Interviewer: How does an antibody grip a surface crowded with glutamates, where only a few nonpolar side chains offer a foothold? That is the problem at this site on the winged helix DNA-binding protein of Longibaculum muris.

The target sequence is: MTENKTLSNLSSVFDSATRIQIMASLTVSPLTYAQLKKICQVTDGKLFRHIDKLIEEGFIEFEKERNDDIKYKRHTIYQLTETGRDTFQQFMKLLMESMI

The starting antibody Fv is: VH: QVQLTESGPGLVAPSQSLSITCTVSGFSLTIHAVHWVRQPPGKGLEWLVVIDRKGKEYYNSALKSRLSISKDNSKSQVFLKMNSLQTDDTAMYYCARGIIMLYWGQGTTLTVSS VL: DIELTQSPATLSVTPGDSVSLSCRASQSVSNFLHWYQQKSHESPRLLIKYASLPSSGIPSRFSGSGSGTDFTLSINSVETEDFGMYFCQQGRKPPYTFGGGTKLEIK

Backbone model:
């Protein structure tokens, strides 16, 4: 991961309020897909796209109990990776510095 | 479905190097992390290393100088190498998948003896 | 590194007893604390994930509680198949250390 001192260079992930909300919520606890959907209040299509972006960037990871469980999508558990946690903390630091 | 199978040499002399392979099926190494965990006879579990989907590696602090992990995504294989083996490296070696290690292999025994 | 201290080292009980196993972390792991069961000659089996969430197929007599540094695995009415080793593990940050284990044995 490339570190820098500006919000604009940190990651395109932070161009989306929904992705910021996802990462912020995951700093507190791992969450299921159903919990994320309830928090973000977006359609499944939009949520899947945001989750895929976060996974692609390596900021979140997931676990599924069963591949063929009819509830497996709702029960997929997401958590921040170490990279995601560090990058979000840097985002929060830069944001706070802009607020002074 | 999801399977992990460890294979290794079984018996190795002190000061030699070890290579153990975890062969996986039912999932992709481009999606899931794989851990190595060992258990000396009659003792507890010791976490060794993980390689994540992106290839990032995190090591047991005490063993970092002797351990390396790598993988071949296309062959569905994860490799553990350990240098400078000692008798107290004798253990059952497991590979496990996931952030919560839901799926485990059956383990392979390594004995380090003259 | 985050150290996990499990107590007691051994619990001797009669089937039907209810027991609690303790795991204490040297620093906060939030709810990133997992419990595993290991029976003789078997691979470990995930029981409880994220402090309190049972893994699929785990009997309801197993439950977990706690957050931060103090965690408990409870077994209500121990059955004969429950005897074995129990390990906690933290998943908050690498290295993902295990506790030393608690042996549950028949009295």
């Amino acid at each position: 991961m490339t570190e820098n001192k500006t919000l604009s260079n940190l990651s395109s992930v932070f161009d989306s309020a929904t992705r910021i909300q996802i990462m912020a919520s995951l700093t507190v606890s791992p969450l299921t897909y159903a919990q994320l959907k309830k928090i973000c209040q977006v359609t499944d299509g939009k949520l899947f796209r945001h989750i895929d972006k976060l996974i692609e960037e390596g900021f979140i990871e997931f676990e599924k109990e069963r591949n063929d469980d009819i509830k497996y999508k709702r029960h997929t558990i997401y958590q921040l990776t170490e990279t995601g946690r560090d990058t979000f903390q840097q985002f929060m630091k830069l944001l706070m510095e802009s607020m002074i | 479905q999801v399977q992990l199978t460890e294979s290794g040499p079984g018996l190795v002399a002190p000061s030699q190097s070890l290579s153990i392979t975890c062969t996986v099926s039912g999932f992709s190494l481009t999606i899931h992390a794989v851990h190595w965990v060992r258990q000396p006879p009659g003792k507890g579990l010791e976490w060794l290393v993980v390689i994540d989907r992106k290839g990032k590696e995190y090591y047991n602090s005490a063993l970092k100088s002797r351990l390396s992990i790598s993988k071949d995504n296309s062959k569905s294989q994860v490799f553990l190498k350990m240098n400078s083996l000692q008798t107290d490296d004798t253990a059952m070696y497991y590979c496990a998948r996931g952030i919560i290690m839901l799926y485990w292999g059956q383990g392979t025994t390594l004995t380090v003896s003259s | 590194d985050i150290e996990l201290t499990q107590s007691p080292a051994t619990l001797s009980v009669t089937p039907g007893d209810s027991v609690s196993l303790s795991c204490r972390a040297s620093q906060s792991v939030s709810n990133f604390l997992h419990w595993y069961q290991q029976k003789s000659h078997e691979s470990p089996r995930l029981l409880i994930k994220y402090a309190s969430l049972p893994s699929s197929g785990i009997p309801s007599r197993f439950s977990g509680s706690g957050s931060g540094t103090d965690f408990t695995l409870s077994i209500n009415s121990v059955e004969t198949e429950d005897f074995g080793m129990y390990f906690c593990q933290q998943g908050r940050k690498p290295p993902y250390t295990f506790g030393g284990g608690t042996k549950l044995e028949i009295k």

Designer: It has to cover those footholds while leaving charged groups a partner or access to water. Every structure and outcome here comes from computation, with no affinity measured. Numbering runs sequentially along each chain rather than following an antibody scheme, and each design is compared with its parent, the best so far.

Interviewer: What comes of light F32->Y + light S55->I?

Designer: The pair is predicted to stabilize the complex, and this design becomes the parent. In CDR-L1, tyrosine keeps phenylalanine's packing against target P30 and Q79 and adds a hydrogen bond to target R85. In CDR-L2, isoleucine trades serine's hydrogen bond to target E65 for packing against it. Either edit could supply the gain.

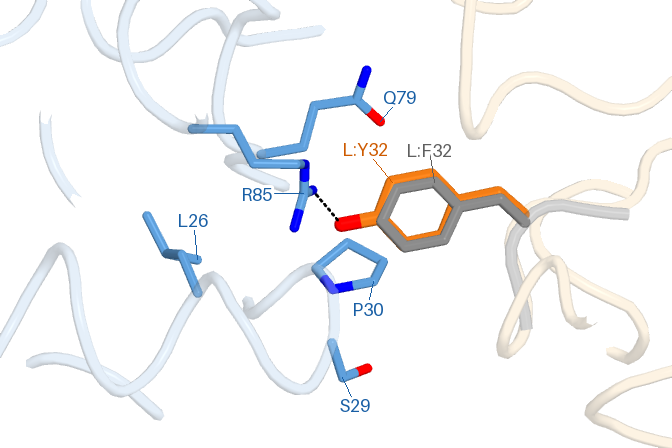
Light F32->Y is shown near target P30, Q79 and R85, with the old side chain gray, the new one orange and target residues blue. The close-ups each come from a single predicted structure, whose polar contacts are dashed; the discussion ignores those that don't recur across predictions.

Interviewer: And heavy I99->E + light Y32->R?

Designer: That is a poorer predicted binder, so the parent stays. Heavy I99, in CDR-H3, lies against target E61, F62, E63 and Q79. Glutamate there plausibly repels the acidic strand, and in the altered pose it only grazes target G58. Light R32 forms a salt bridge with target E61 but gives up the tyrosine's contacts.

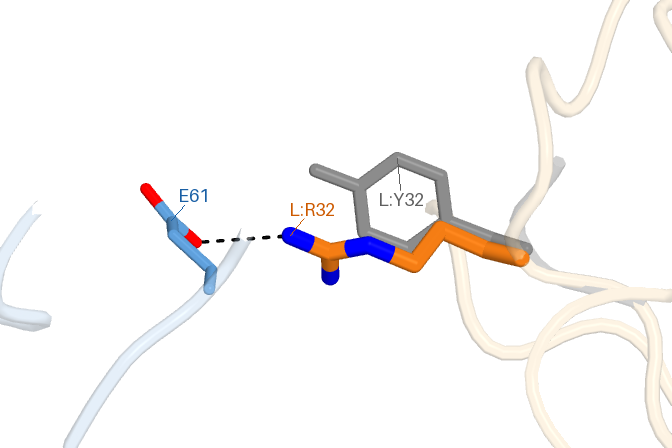
Light Y32->R appears with target E61, the old binder overlaid on the new pose.

Interviewer: How about heavy Y58->W + heavy G98->A?

Designer: By the model, this design is far less likely to bind. Either ring in CDR-H2 rests on target E82, while alanine in CDR-H3 loses glycine's faint contact with target E63. Hydrogen bonds from heavy G26 and R97 to target N67 also disappear. Added bulk or reduced backbone freedom may shift the loops.

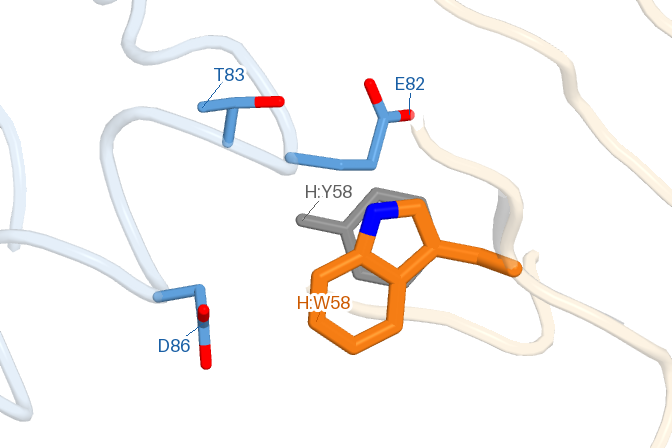
Heavy Y58->W appears with target E82, T83 and D86, the old binder overlaid on the new pose.

Interviewer: What happens with light N31->G + light K93->Y?

Designer: They are predicted to destabilize the complex greatly. In the parent, light N31 hydrogen-bonds to target S29 and touches target P30, while light K93, in CDR-L3, just brushes target E82. The edited antibody cannot be placed reliably, so blaming the missing asparagine side chain is only a guess.

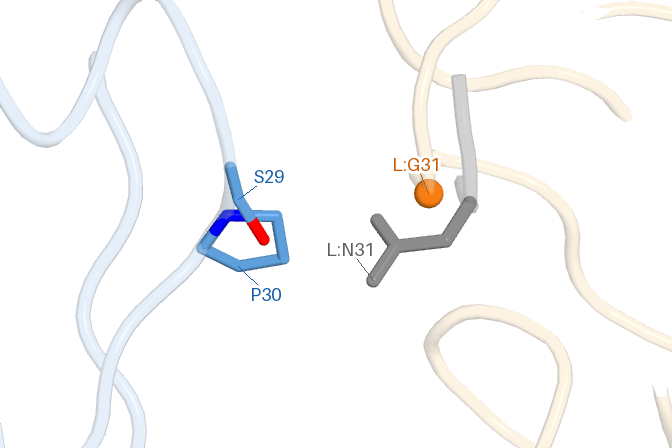
Light N31->G is shown beside target S29 and P30.

Interviewer: And heavy K54->Y + light S56->K?

Designer: Predicted binding is about unchanged, and the parent stays. Heavy position 54 still lies against target G58, but its hydrogen bond moves from the backbone of target E56 to that of target I55, which heavy R53 releases. Light K56 loses serine's backbone hydrogen bond to target E65. These rearrangements seem tolerable together.

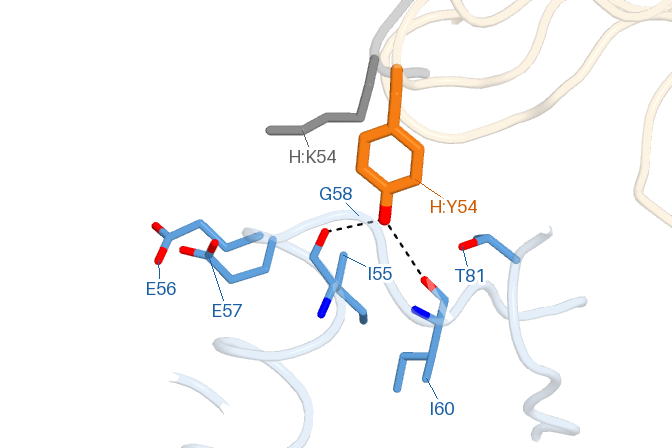
Heavy K54->Y is shown near target I55, E56 and G58.

Interviewer: What about heavy L102->F + light Y32->R?

Designer: The result is a much poorer predicted binder. The edits replace a CDR-H3 leucine that sits against target E65 and the tyrosine that reaches target R85. No trustworthy pose emerges, so crowding by phenylalanine and repulsion between arginines remain conjectures.

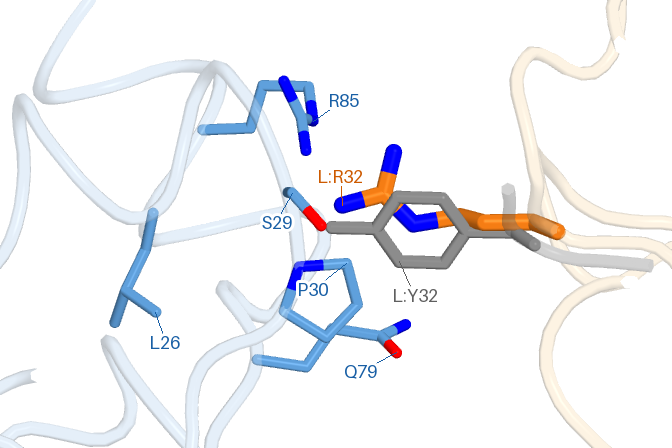
Light Y32->R is shown with target P30, Q79 and R85.

Interviewer: How does heavy H32->Y + heavy A33->S + heavy R53->H fare?

Designer: This design is more likely to bind, by the model, and all three edits carry forward. In CDR-H1, the parent's histidine only skims target E63 and N67, whereas tyrosine packs against target F62, a suitable partner for an aromatic ring. Heavy position 33 has no lasting target contact either way, and heavy H53 preserves the hydrogen bond to the backbone of target I55. The packing is a plausible explanation, but no edit is isolated.

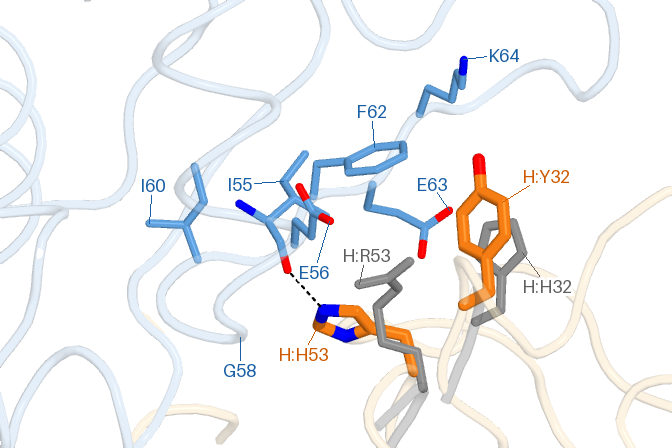
Heavy R53->H + heavy H32->Y are shown near target I55, F62 and E63.

Interviewer: And light N31->T + light Y32->R?

Designer: Strong destabilization of the complex is predicted. Threonine loses asparagine's contacts with target S29 and P30. Arginine still touches target P30, but puts a positive charge beside target R85, where tyrosine offers a hydrogen bond. Light R92 also stops packing against target R85, consistent with repulsion.

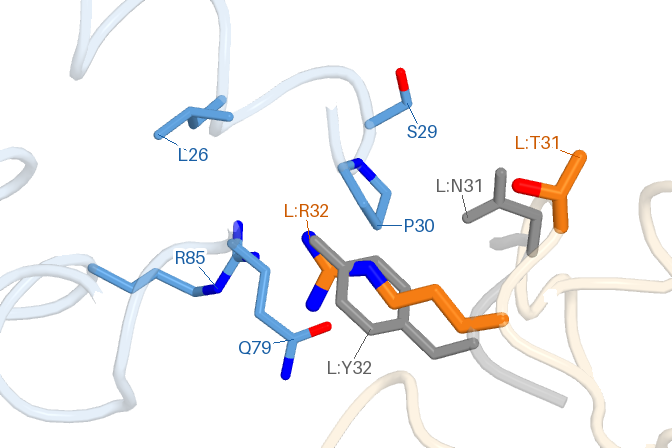
Light Y32->R + light N31->T are shown with target S29, P30 and R85.

Interviewer: What does heavy Y58->W + light Y32->F do?

Designer: It makes a far poorer predicted binder. Both rings keep their packing partners, but phenylalanine lacks the hydroxyl that bonds to target R85. Elsewhere, heavy H53 gains contact with target G58, while heavy I99 loses its packing and backbone hydrogen bond with target E63. The effects apparently spread beyond the edited sites.

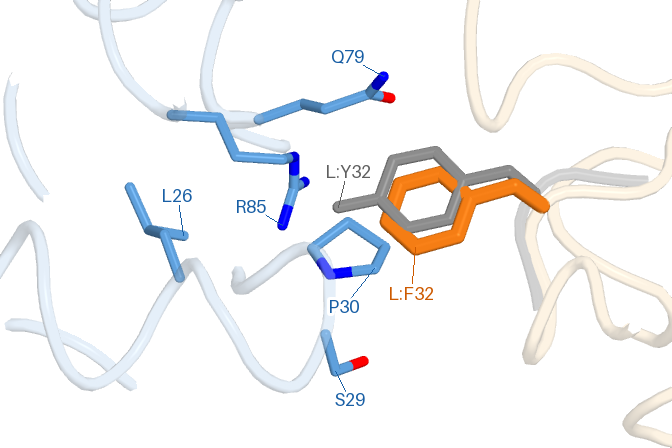
Light Y32->F is shown beside target P30, Q79 and R85.

Interviewer: How about light Y32->S + light I55->S?

Designer: Binding becomes much less likely, by the model. The serines scarcely reach target P30 and E65, respectively. Heavy Y103 also loses its hydrogen bond to the backbone of target E65, and light N31 comes away from target P30. These side chains are probably too short to fill the interface.

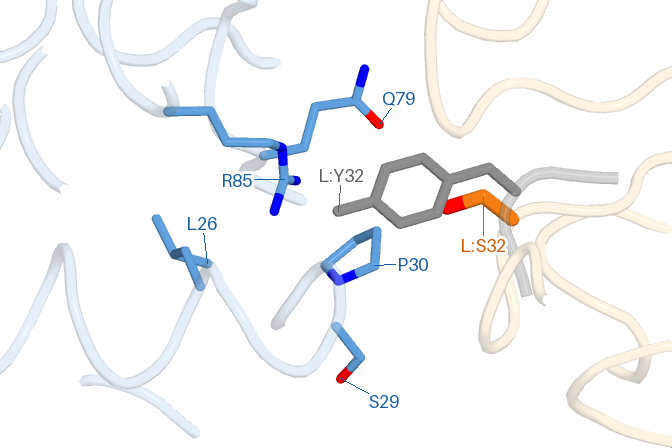
Light Y32->S is shown near target P30, Q79 and R85.

Interviewer: And light Y32->K + light I55->A?

Designer: This pair is predicted to destabilize the complex severely. Lysine replaces the ring near target R85 with a flexible cation, and alanine removes most of the bulk that meets target E65. Both could hurt, but the new pose is too uncertain to offer an explanation.

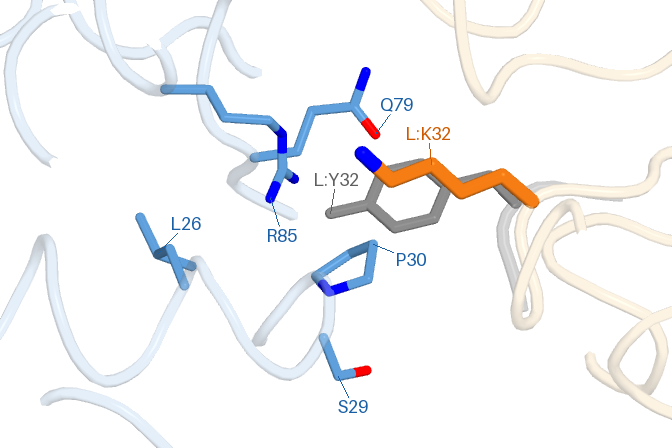
Light Y32->K is shown with target P30, Q79 and R85.

Interviewer: What follows from heavy Y32->H + heavy H53->R + light Y32->F?

Designer: It is a much poorer predicted binder than the parent. The restored heavy residues still contact target F62 and I55, and light F32 lies against target S29, P30 and Q79. However, the hydrogen bond to target R85 goes, and heavy I99 loses its hold on target F62 and E63. The three reversions' effects cannot be separated.

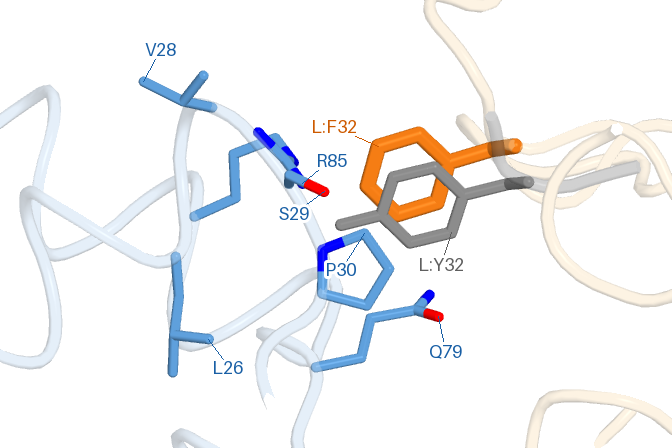
Light Y32->F is shown among target S29, P30, Q79 and R85.

Interviewer: And heavy Y32->F + heavy H53->Y?

Designer: The model finds it about as likely to bind, so the parent remains. Phenylalanine keeps the packing against target F62, suggesting that this contact needs no hydroxyl. Heavy Y53 retains the hydrogen bond to the backbone of target I55, packs against that residue, and adds a bond to the backbone of target I60. The extra contacts bring no evident net benefit.

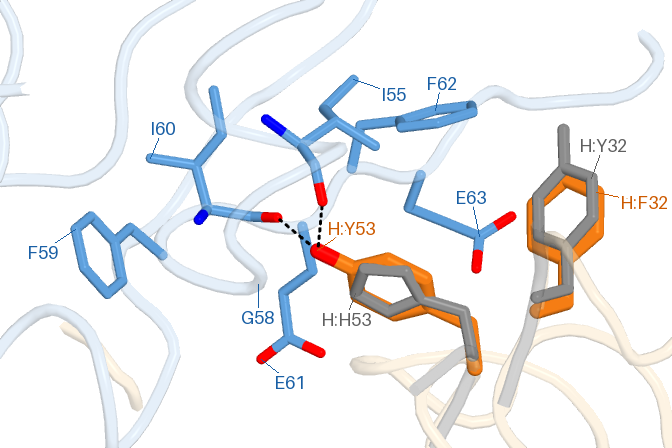
Heavy H53->Y + heavy Y32->F are shown near target I55, I60 and F62.

Interviewer: What about light Y32->F + light P54->F?

Designer: That design is less likely to bind, by the model. Light F32 keeps its packing but again forfeits the bond to target R85. Light position 54, in CDR-L2, hardly meets target E65 with either side chain. Packing is also lost between heavy I99 and target F62, and between light I55 and target E65.

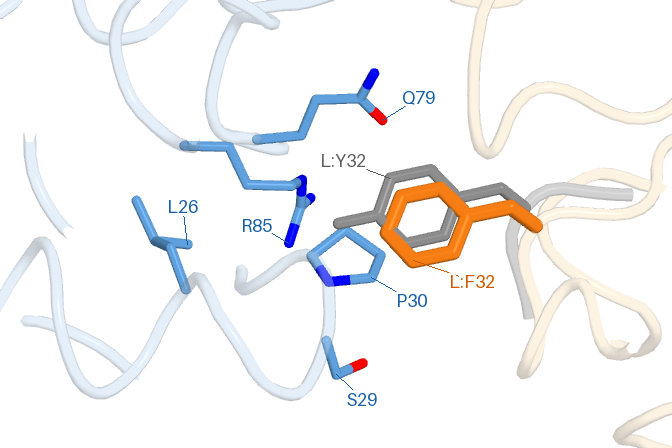
Light Y32->F appears alongside target P30, Q79 and R85.

Interviewer: How does heavy I99->P + light V29->I fare?

Designer: It is a better predicted binder, and both edits are kept. Proline maintains packing against target E61, F62, E63 and Q79, although the backbone hydrogen bond to target E63 is gone. Its ring may hold CDR-H3 in a suitable shape. Light position 29 makes no consistent target contact before or after, but could influence CDR-L1 from within. The contacts alone don't explain the gain.

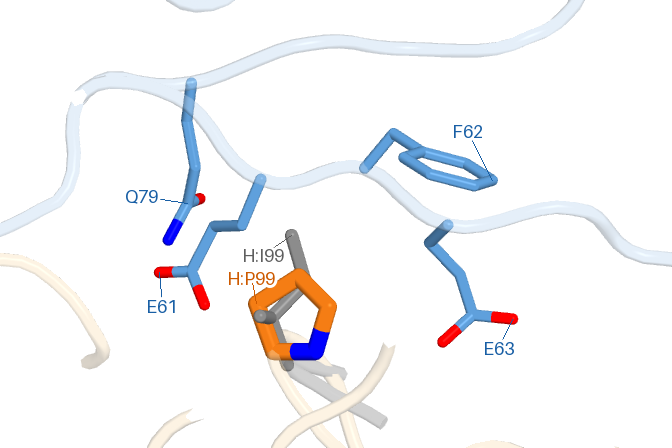
Heavy I99->P is shown against target E61, F62, E63 and Q79.

Interviewer: Which design is best overall?

Designer: That one, a far better predicted binder than the start, with a confidently modelled interface. It carries heavy H32->Y + A33->S + R53->H + I99->P and light V29->I + F32->Y + S55->I.

Its sequence is: VH: QVQLTESGPGLVAPSQSLSITCTVSGFSLTIYSVHWVRQPPGKGLEWLVVIDHKGKEYYNSALKSRLSISKDNSKSQVFLKMNSLQTDDTAMYYCARGPIMLYWGQGTTLTVSS VL: DIELTQSPATLSVTPGDSVSLSCRASQSISNYLHWYQQKSHESPRLLIKYASLPISGIPSRFSGSGSGTDFTLSINSVETEDFGMYFCQQGRKPPYTFGGGTKLEIK

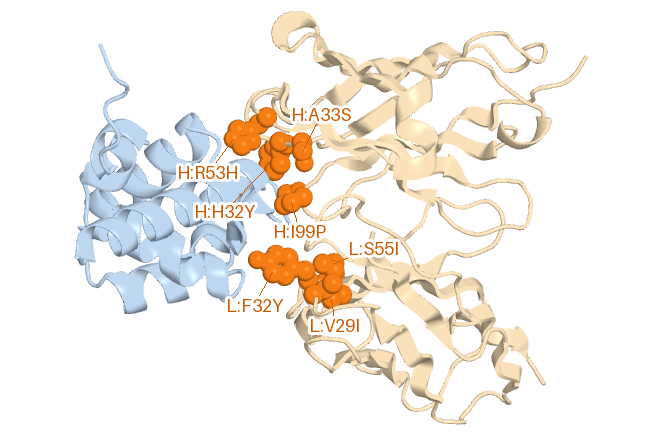
The whole final complex shows the target in pale blue and the binder in pale orange, with side chains that differ from the start as orange spheres.

Interviewer: So what does this target want from a binder?

Designer: The predictions favor tyrosine at light 32, covering target P30 and Q79 while bonding to target R85. Every design replacing it fares worse, though always with other edits present. They also favor a nonpolar residue such as proline at heavy 99 against the acidic strand, tyrosine or phenylalanine at heavy 32 against target F62, and a hydrogen-bond donor at heavy 53 for the backbone of target I55.

The central glutamates get both countercharge and packing. Heavy R97 pairs with target E63, and light K49 with target E65, which light I55 and heavy L102 flank. Light N31 and Y50 stay against target P30, and heavy Y58 against target E82.

As far as combined edits can show, the predictions argue against positive charge at light 32, negative charge at heavy 99, tryptophan at heavy 58, and smaller side chains at light 31, 32 or 55.